User: The target is a bacterial VOC domain-containing protein.

Target sequence: MKQSIIHIALVVRDYDEAIDFYVNKLHFELIEDTYQPDQDKRWVVVSPPGSNGVALLLARASNEEQQQVVGNQTAGRVFLFLSTDDFWRDYERMVKDGIHFVREPKEQDYGTVAVFEDLYGNLWDLLQLHPDHPMAGR

Starting minibinder sequence: GEEEGELGEGEEEEAQERLEAFAAPFIEALEAQTPENAVEAFIDLRLEIADSGVLTALQYDELRQRLLAIRKEVFKRAQ

Folding the sequences together gives this model.
């Protein structure tokens, strides 16, 4: 049996502001942006650069309950973990591009990590795992 | 050095007072929101704070968590 996770949903206030942040500030790739007239929604998928793994599905909040999820995917905990092949290259570029880091770089036994926030305040780890880590290379 | 150790507690209290004075109008602005507007206000106020450059990363993370908790409390008033 072979299974994988292909998308993780991110609840957004607006498709275009979220695309601008993820594509133009984080340098994610826009994989798809397709209007679905039956539901009056867009199927928007963005992916980290160089990744063939899990991508983000941008899901516009369409009611008050969903709006409360915007910027609050995980109740203030880290939402996702962005692995990099060169931590300081990407960290320094992100700072220069205006990405706000809420926790500065720290060396840990598993690797180098910092925490940044997206446009809504959802938290992400930026991390470079040590090569011997079980998740390294994924 | 040693002088930093002697002044650390008093300086920490003054820094905390300046943080609270800086934070107060943002906290009050968010607390005054309706449940319908709280998410928008949280996004806008948080970005204004981040863009100000006033806070250290640790101070910002602390204030951000307080603002998120306030947003949740404002929403509960609609429940």
């Amino acid at each position: 049996m072979k299974q994988s996770i292909i998308h993780i949903a991110l609840v957004v206030r607006d498709y275009d502001e979220a695309i601008d942040f993820y594509v133009n500030k984080l340098h994610f790739e826009l994989i798809e942006d397709t209007y679905q007239p039956d539901q009056d929604k867009r199927w928007v998928v963005v992916s980290p650069p160089g990744s063939n793994g899990v991508a983000l599905l941008l899901a516009r909040a369409s009611n008050e309950e969903q709006q409360q999820v915007v910027g609050n995917q995980t109740a203030g905990r880290v939402f996702l973990f962005l692995s990099t092949d060169d931590f300081w290259r990407d960290y320094e570029r992100m700072v220069k591009d205006g990405i706000h880091f809420v926790r500065e770089p720290k060396e840990q036994d598993y690797g180098t990590v910092a925490v940044f926030e997206d446009l809504y305040g959802n938290l992400w780890d930026l991390l470079q795992l040590h090569p011997d880590h079980p998740m390294a290379g994924r | 050095g040693e002088e930093e150790g002697e002044l650390g507690e008093g300086e920490e209290e003054e820094a905390q007072e300046r943080l609270e004075a800086f934070a107060a109008p943002f906290i009050e602005a968010l607390e005054a929101q309706t449940p319908e507007n709280a998410v928008e206000a949280f996004i806008d106020l948080r970005l204004e704070i981040a863009d100000s450059g006033v806070l250290t990363a640790l101070q910002y993370d602390e204030l951000r968590q307080r603002l998120l908790a306030i947003r949740k409390e404002v929403f509960k008033r609609a429940q």

All structures and effects on binding here are computed estimates, untested by experiment.

Where does a design with the binder change K72L land relative to the starting template?

Expert: On par, by prediction, so the template keeps K72. On the binder's third helix, this lysine only grazes target N72 and A75, and leucine likewise only grazes target Q68 and N72.

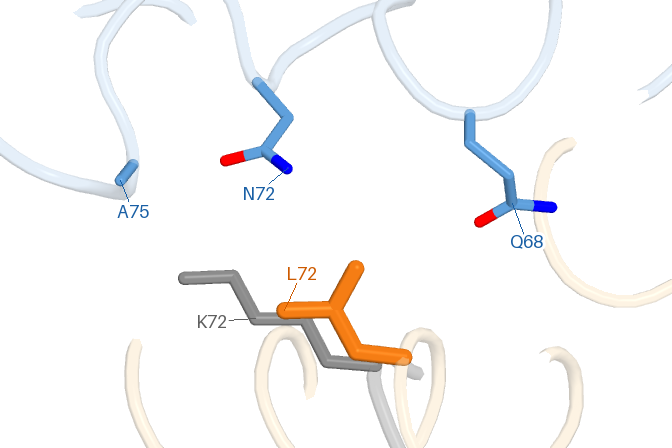
K72L beside target Q68, N72 and A75, with the old side chain gray, the new one orange and target residues blue. These views use one predicted model apiece and draw its polar contacts as dashes; the text follows the consensus of the predictions, so the two can differ.

User: True or false: A57I would boost the binder's affinity.

Expert: True, predicted affinity goes up, and this design becomes the template. On helix 3, alanine meets only target E104, whereas isoleucine lies along the loop from F101 through E104. Its larger nonpolar surface probably covers that loop better. Binder D51 also gains a hydrogen bond to target H100, and binder R64 reaches target V102, although binder Y60 leaves H100 and binder D61 loses its salt bridge to target R103.

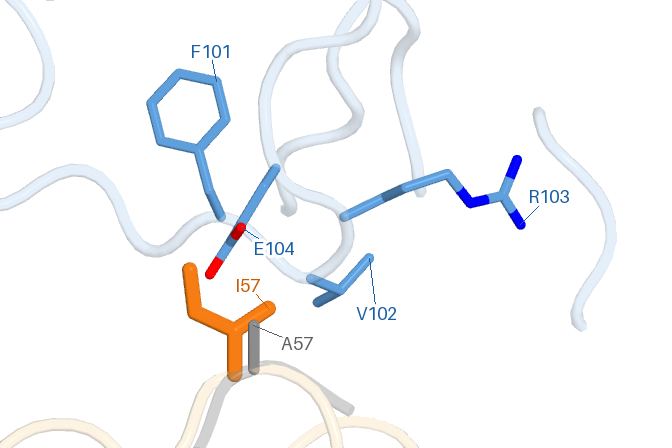
A57I with target F101, V102, R103 and E104.

User: Would E40D with L68M hurt how this binder sticks to the target?

Expert: No, it is predicted to help, and both changes join the template. On helix 2, E40 hardly reaches target R13, while the shorter aspartate forms a salt bridge with it, perhaps because its charge is better placed. On helix 3, the flexible methionine rests against target N72, as leucine does. The salt bridge is a plausible explanation, but neither change is tested alone.

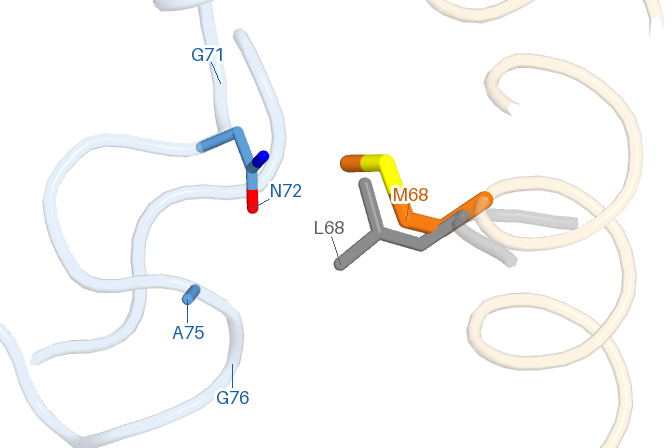
L68M with target G71, N72, A75 and G76.

User: Where does R71T land relative to the template?

Expert: Far below it in the predictions, so R71 stays. From helix 3, the arginine hydrogen-bonds to the backbone of target Q68 and V70. Threonine makes no lasting contact, and binder M68 also comes away from target N72. Threonine can donate a hydrogen bond too, but it is probably too short to span this gap.

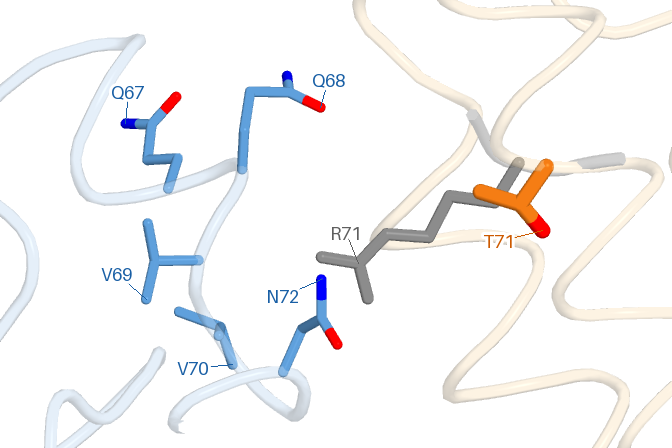
R71T with target Q68, V70 and their neighbors.

User: True or false: A50E with I57A would strengthen binding.

Expert: False; predicted affinity drops sharply, and the template stands. Alanine at 57 gives up the close fit along the target loop, only brushing F101 and V102. On helix 2, E50 touches target H100 as alanine does, but brings a negative charge near target E117. Binder D51 also loses its hydrogen bond to H100. Lost packing and charge repulsion may both contribute.

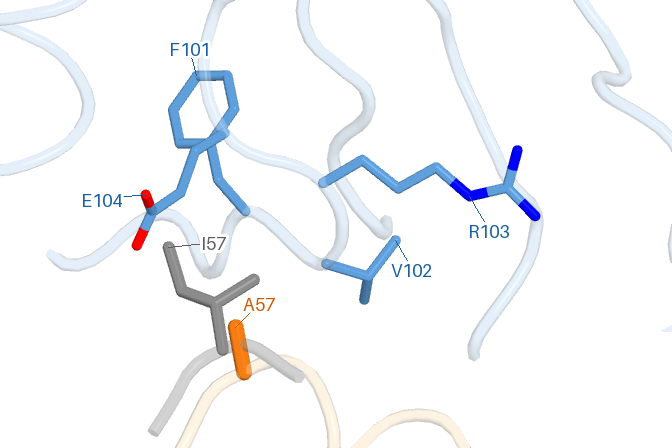
I57A with target F101 through E104.

User: Would I57L with M68F weaken the binder's hold?

Expert: Yes, it's predicted to, so neither is kept. Leucine still lies along target F101 through E104, and phenylalanine meets target N72 just as methionine does. The contacts don't explain the decline. Different branching at 57 or a rigid ring at 68 might fit less comfortably.

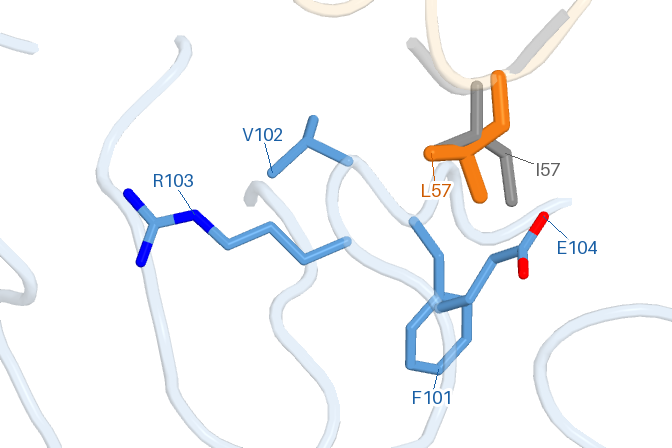
I57L with target F101 through E104.

User: How does the design with R46I and Y60H compare with the template?

Expert: It is predicted to fall far below, and is set aside. R46, on helix 2, forms a salt bridge with target E117, lies against Y120 and hydrogen-bonds to the L119 backbone. Isoleucine can make neither polar interaction and only skims that patch. On helix 3, histidine keeps the hydrogen bond that Y60 makes to target E117, but loses the packing against it and V102. Binder R64 picks up a salt bridge to E117, apparently too little to compensate.

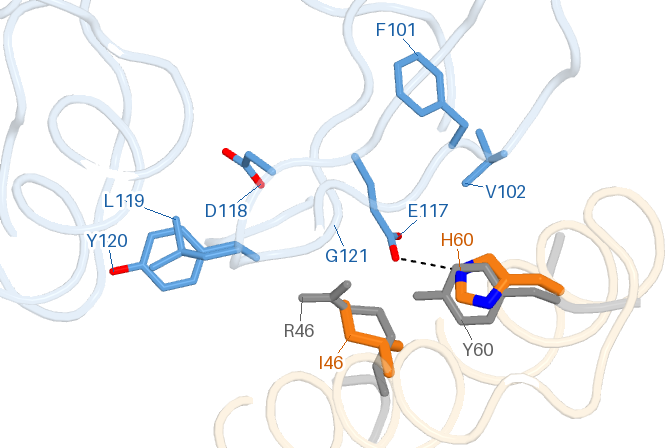
R46I and Y60H with target F101, V102 and E117 through G121.

User: True or false: R71F with F75I would raise affinity.

Expert: False; modeled affinity falls steeply, and the template is unchanged. Both sit on helix 3. Phenylalanine has no side-chain donor to replace the hydrogen bonds from R71 to the backbone of target Q68 and V70. Isoleucine at 75 preserves the contact with target Q68, while binder R64 loses target L123. The missing hydrogen bonds are the likeliest cause, given R71T, though F75I may add to the cost.

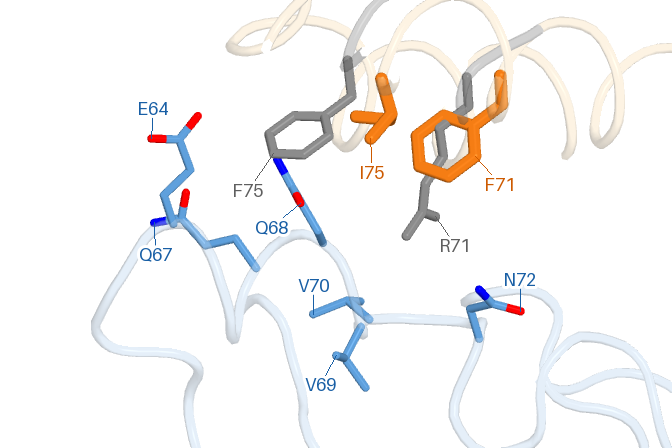
R71F and F75I with target E64, Q68, V70 and nearby residues.

User: Would A50R with I57V hurt binding?

Expert: Yes, it's predicted to hurt badly, so the pair is dropped. Arginine keeps alanine's contact with target H100, but binder D51 loses its hydrogen bond there, and binder D44 its salt bridge to target R13. Valine holds target V102 and E104 while releasing F101 and R103. Target R103 gains a salt bridge with binder D61, but also sits near the like charge of binder R64. This design alone cannot separate the two changes.

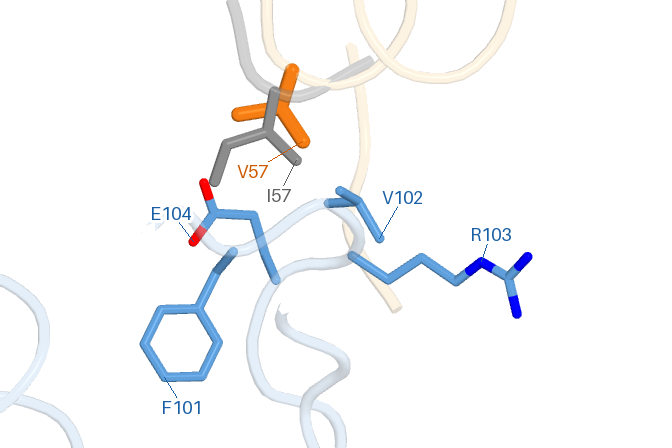
I57V, made alongside A50R, with target F101 through E104.

User: Where does I57V alone land?

Expert: On par with the template in the predictions, and I57 stays. Valine, branched like isoleucine but a carbon smaller, loses target F101 and still covers V102, R103 and E104. That appears to be enough, which points to A50R, alone or in combination with valine, as the source of the previous drop.

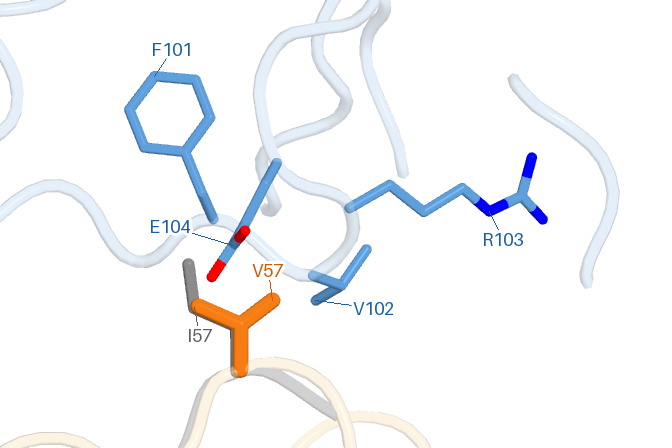
I57V alone with target F101 through E104.

User: True or false: R46Q with K72R would tighten binding.

Expert: False; binding is expected to be much weaker, and neither is adopted. Glutamine retains the hydrogen bond from position 46 to the target L119 backbone, but loses the E117 salt bridge and the packing against E117 and Y120. Binder I57 also slips off target F101. Position 72 hardly touches target N72 either way, so the loss of arginine's charge and reach at 46 is the more likely cause.

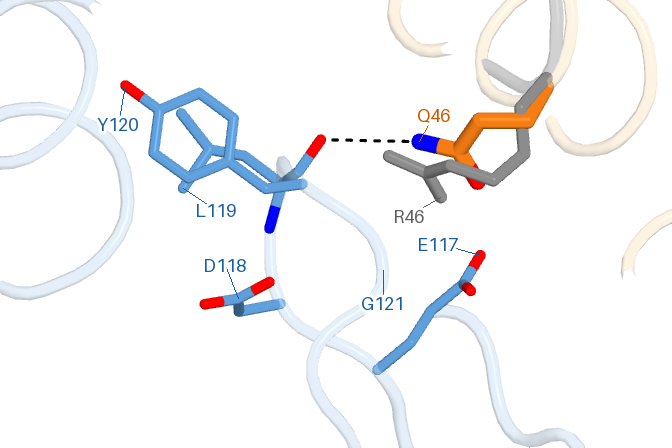
R46Q with target E117 through G121.

User: Would A50V with F75T hurt how the binder sticks?

Expert: Yes, the predicted loss is large, and the template holds. Position 50 still meets target H100, and position 75 still meets target Q68. Around them, however, binder D51 loses its hydrogen bond to H100, and binder I57 and D61 lose target F101 and V102, respectively. Valine may crowd H100, or threonine may cover Q68 less well than an aromatic ring does.

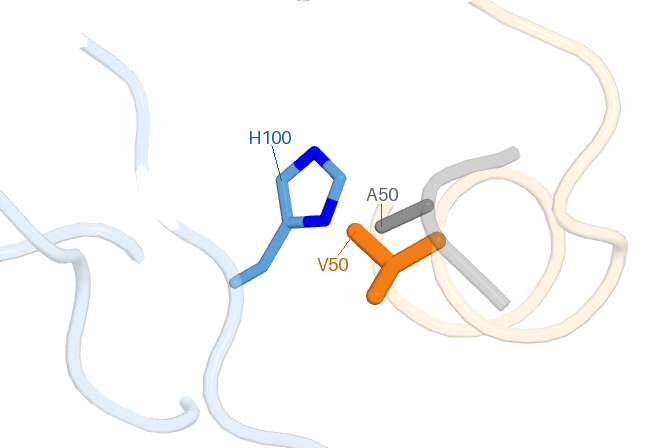
A50V with target H100.

User: Where does F42Y land against the template?

Expert: About level, by prediction, so F42 remains. This helix 2 ring only skims target Y120, and tyrosine skims both Y120 and G121. The added hydroxyl finds no hydrogen-bond partner on the target, which may be why it matters so little.

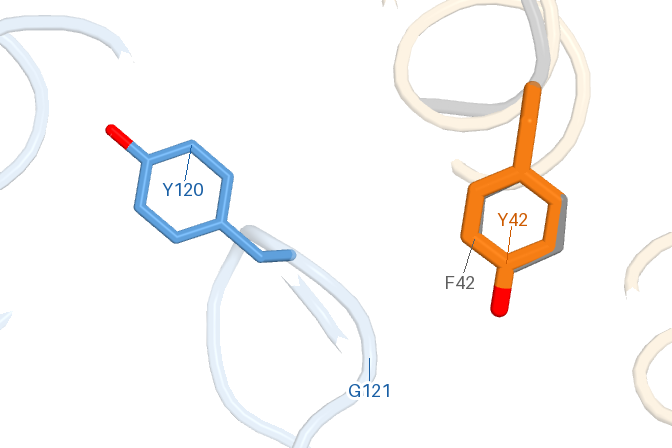
F42Y with target Y120 and G121.

User: True or false: F75W would boost affinity.

Expert: False; predicted affinity stays level, and the template keeps F75. Tryptophan maintains the contact with target Q68 and extends to E64, but binder E36 now also lies near that negatively charged residue. Repulsion could offset the extra packing, or the added surface may simply be worth little.

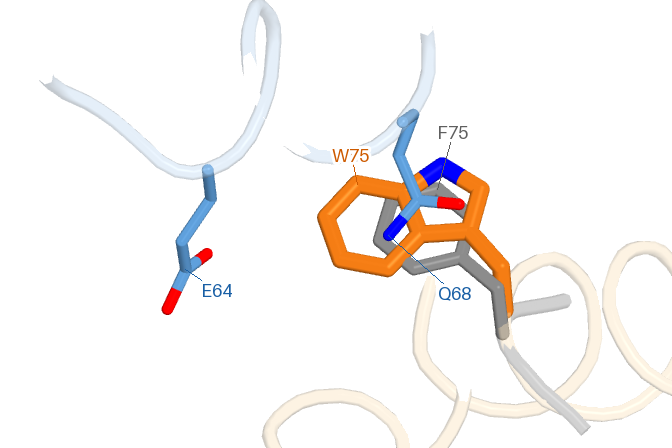
F75W with target E64 and Q68.

User: Would L47P with K72L hurt binding?

Expert: No, the predictions show no real effect, and neither is carried forward. On helix 2, position 47 trades a glancing contact with target L119 for one with H100, while position 72 stays at the fringe of target N72. Binder R46 loses its packing against target E117. Proline usually strains a helix, and the contacts don't explain why it is tolerated here.

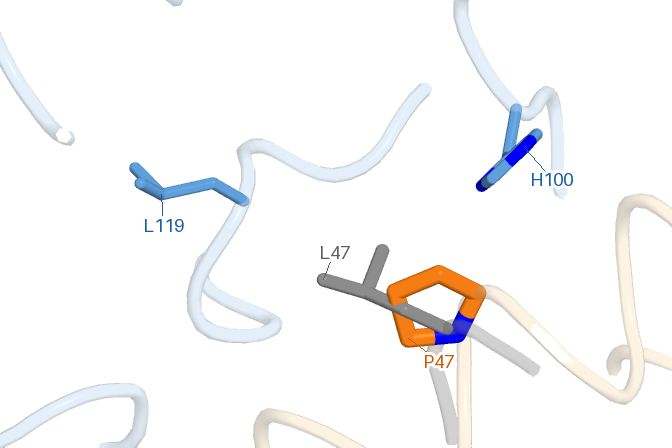
L47P with target H100 and L119.

User: Where does K72Q land relative to the template?

Expert: On par in predicted binding, so the lysine stays. Glutamine, like lysine, only brushes target N72. Together with K72L, this suggests that the positive charge at binder position 72 contributes little.

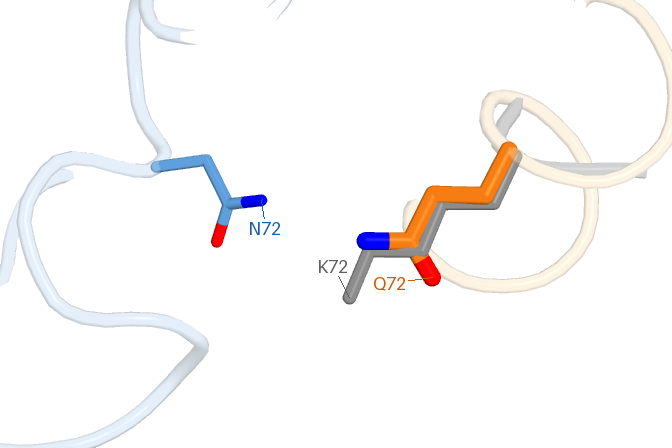
K72Q with target N72.

User: Which design is best overall, and what does this target want from a binder?

Expert: The best carries E40D, A57I and L68M. It is predicted to bind far better than the start, with a confidently modeled interface.

Final sequence: GEEEGELGEGEEEEAQERLEAFAAPFIEALEAQTPENAVDAFIDLRLEIADSGVLTILQYDELRQRLMAIRKEVFKRAQ

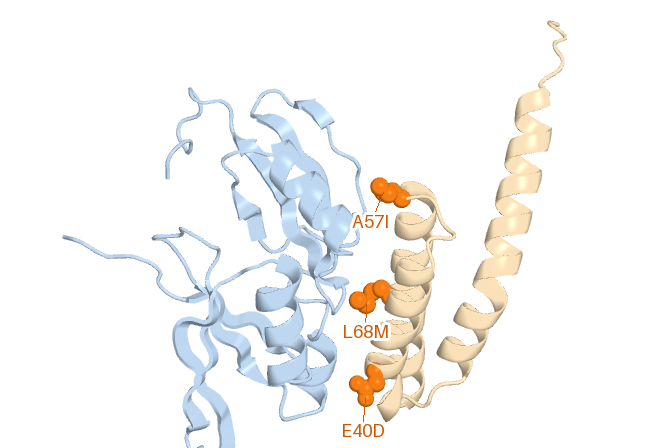
The whole final complex, with the target pale blue, the binder pale orange and the side chains changed by E40D, A57I and L68M as orange spheres.

The predictions favor arginine at binder positions 46 and 71. The first pairs with target E117 and bonds to the L119 backbone, and the second reaches the backbone of target Q68 and V70. They also favor isoleucine or valine at binder 57, against the target loop from F101 to E104, and a small alanine at 50, where neighboring D51 can bond to target H100.

In the best model, the acidic binder residues D40 and D44 pair with target R13, and binder Y60 both packs and hydrogen-bonds at target E117. Nonpolar binder side chains add cover: V39 on target Q68 and V70, I43 on target R13 and Y120, M68 on target N72, and F75 on target Q68, where tryptophan does about as well.

The predictions argue against replacing either arginine, shrinking 57 to alanine or enlarging 50, though the evidence at 46 and 50 comes from paired changes. Changes at the binder's marginal positions 42, 47 and 72 offer no predicted gain.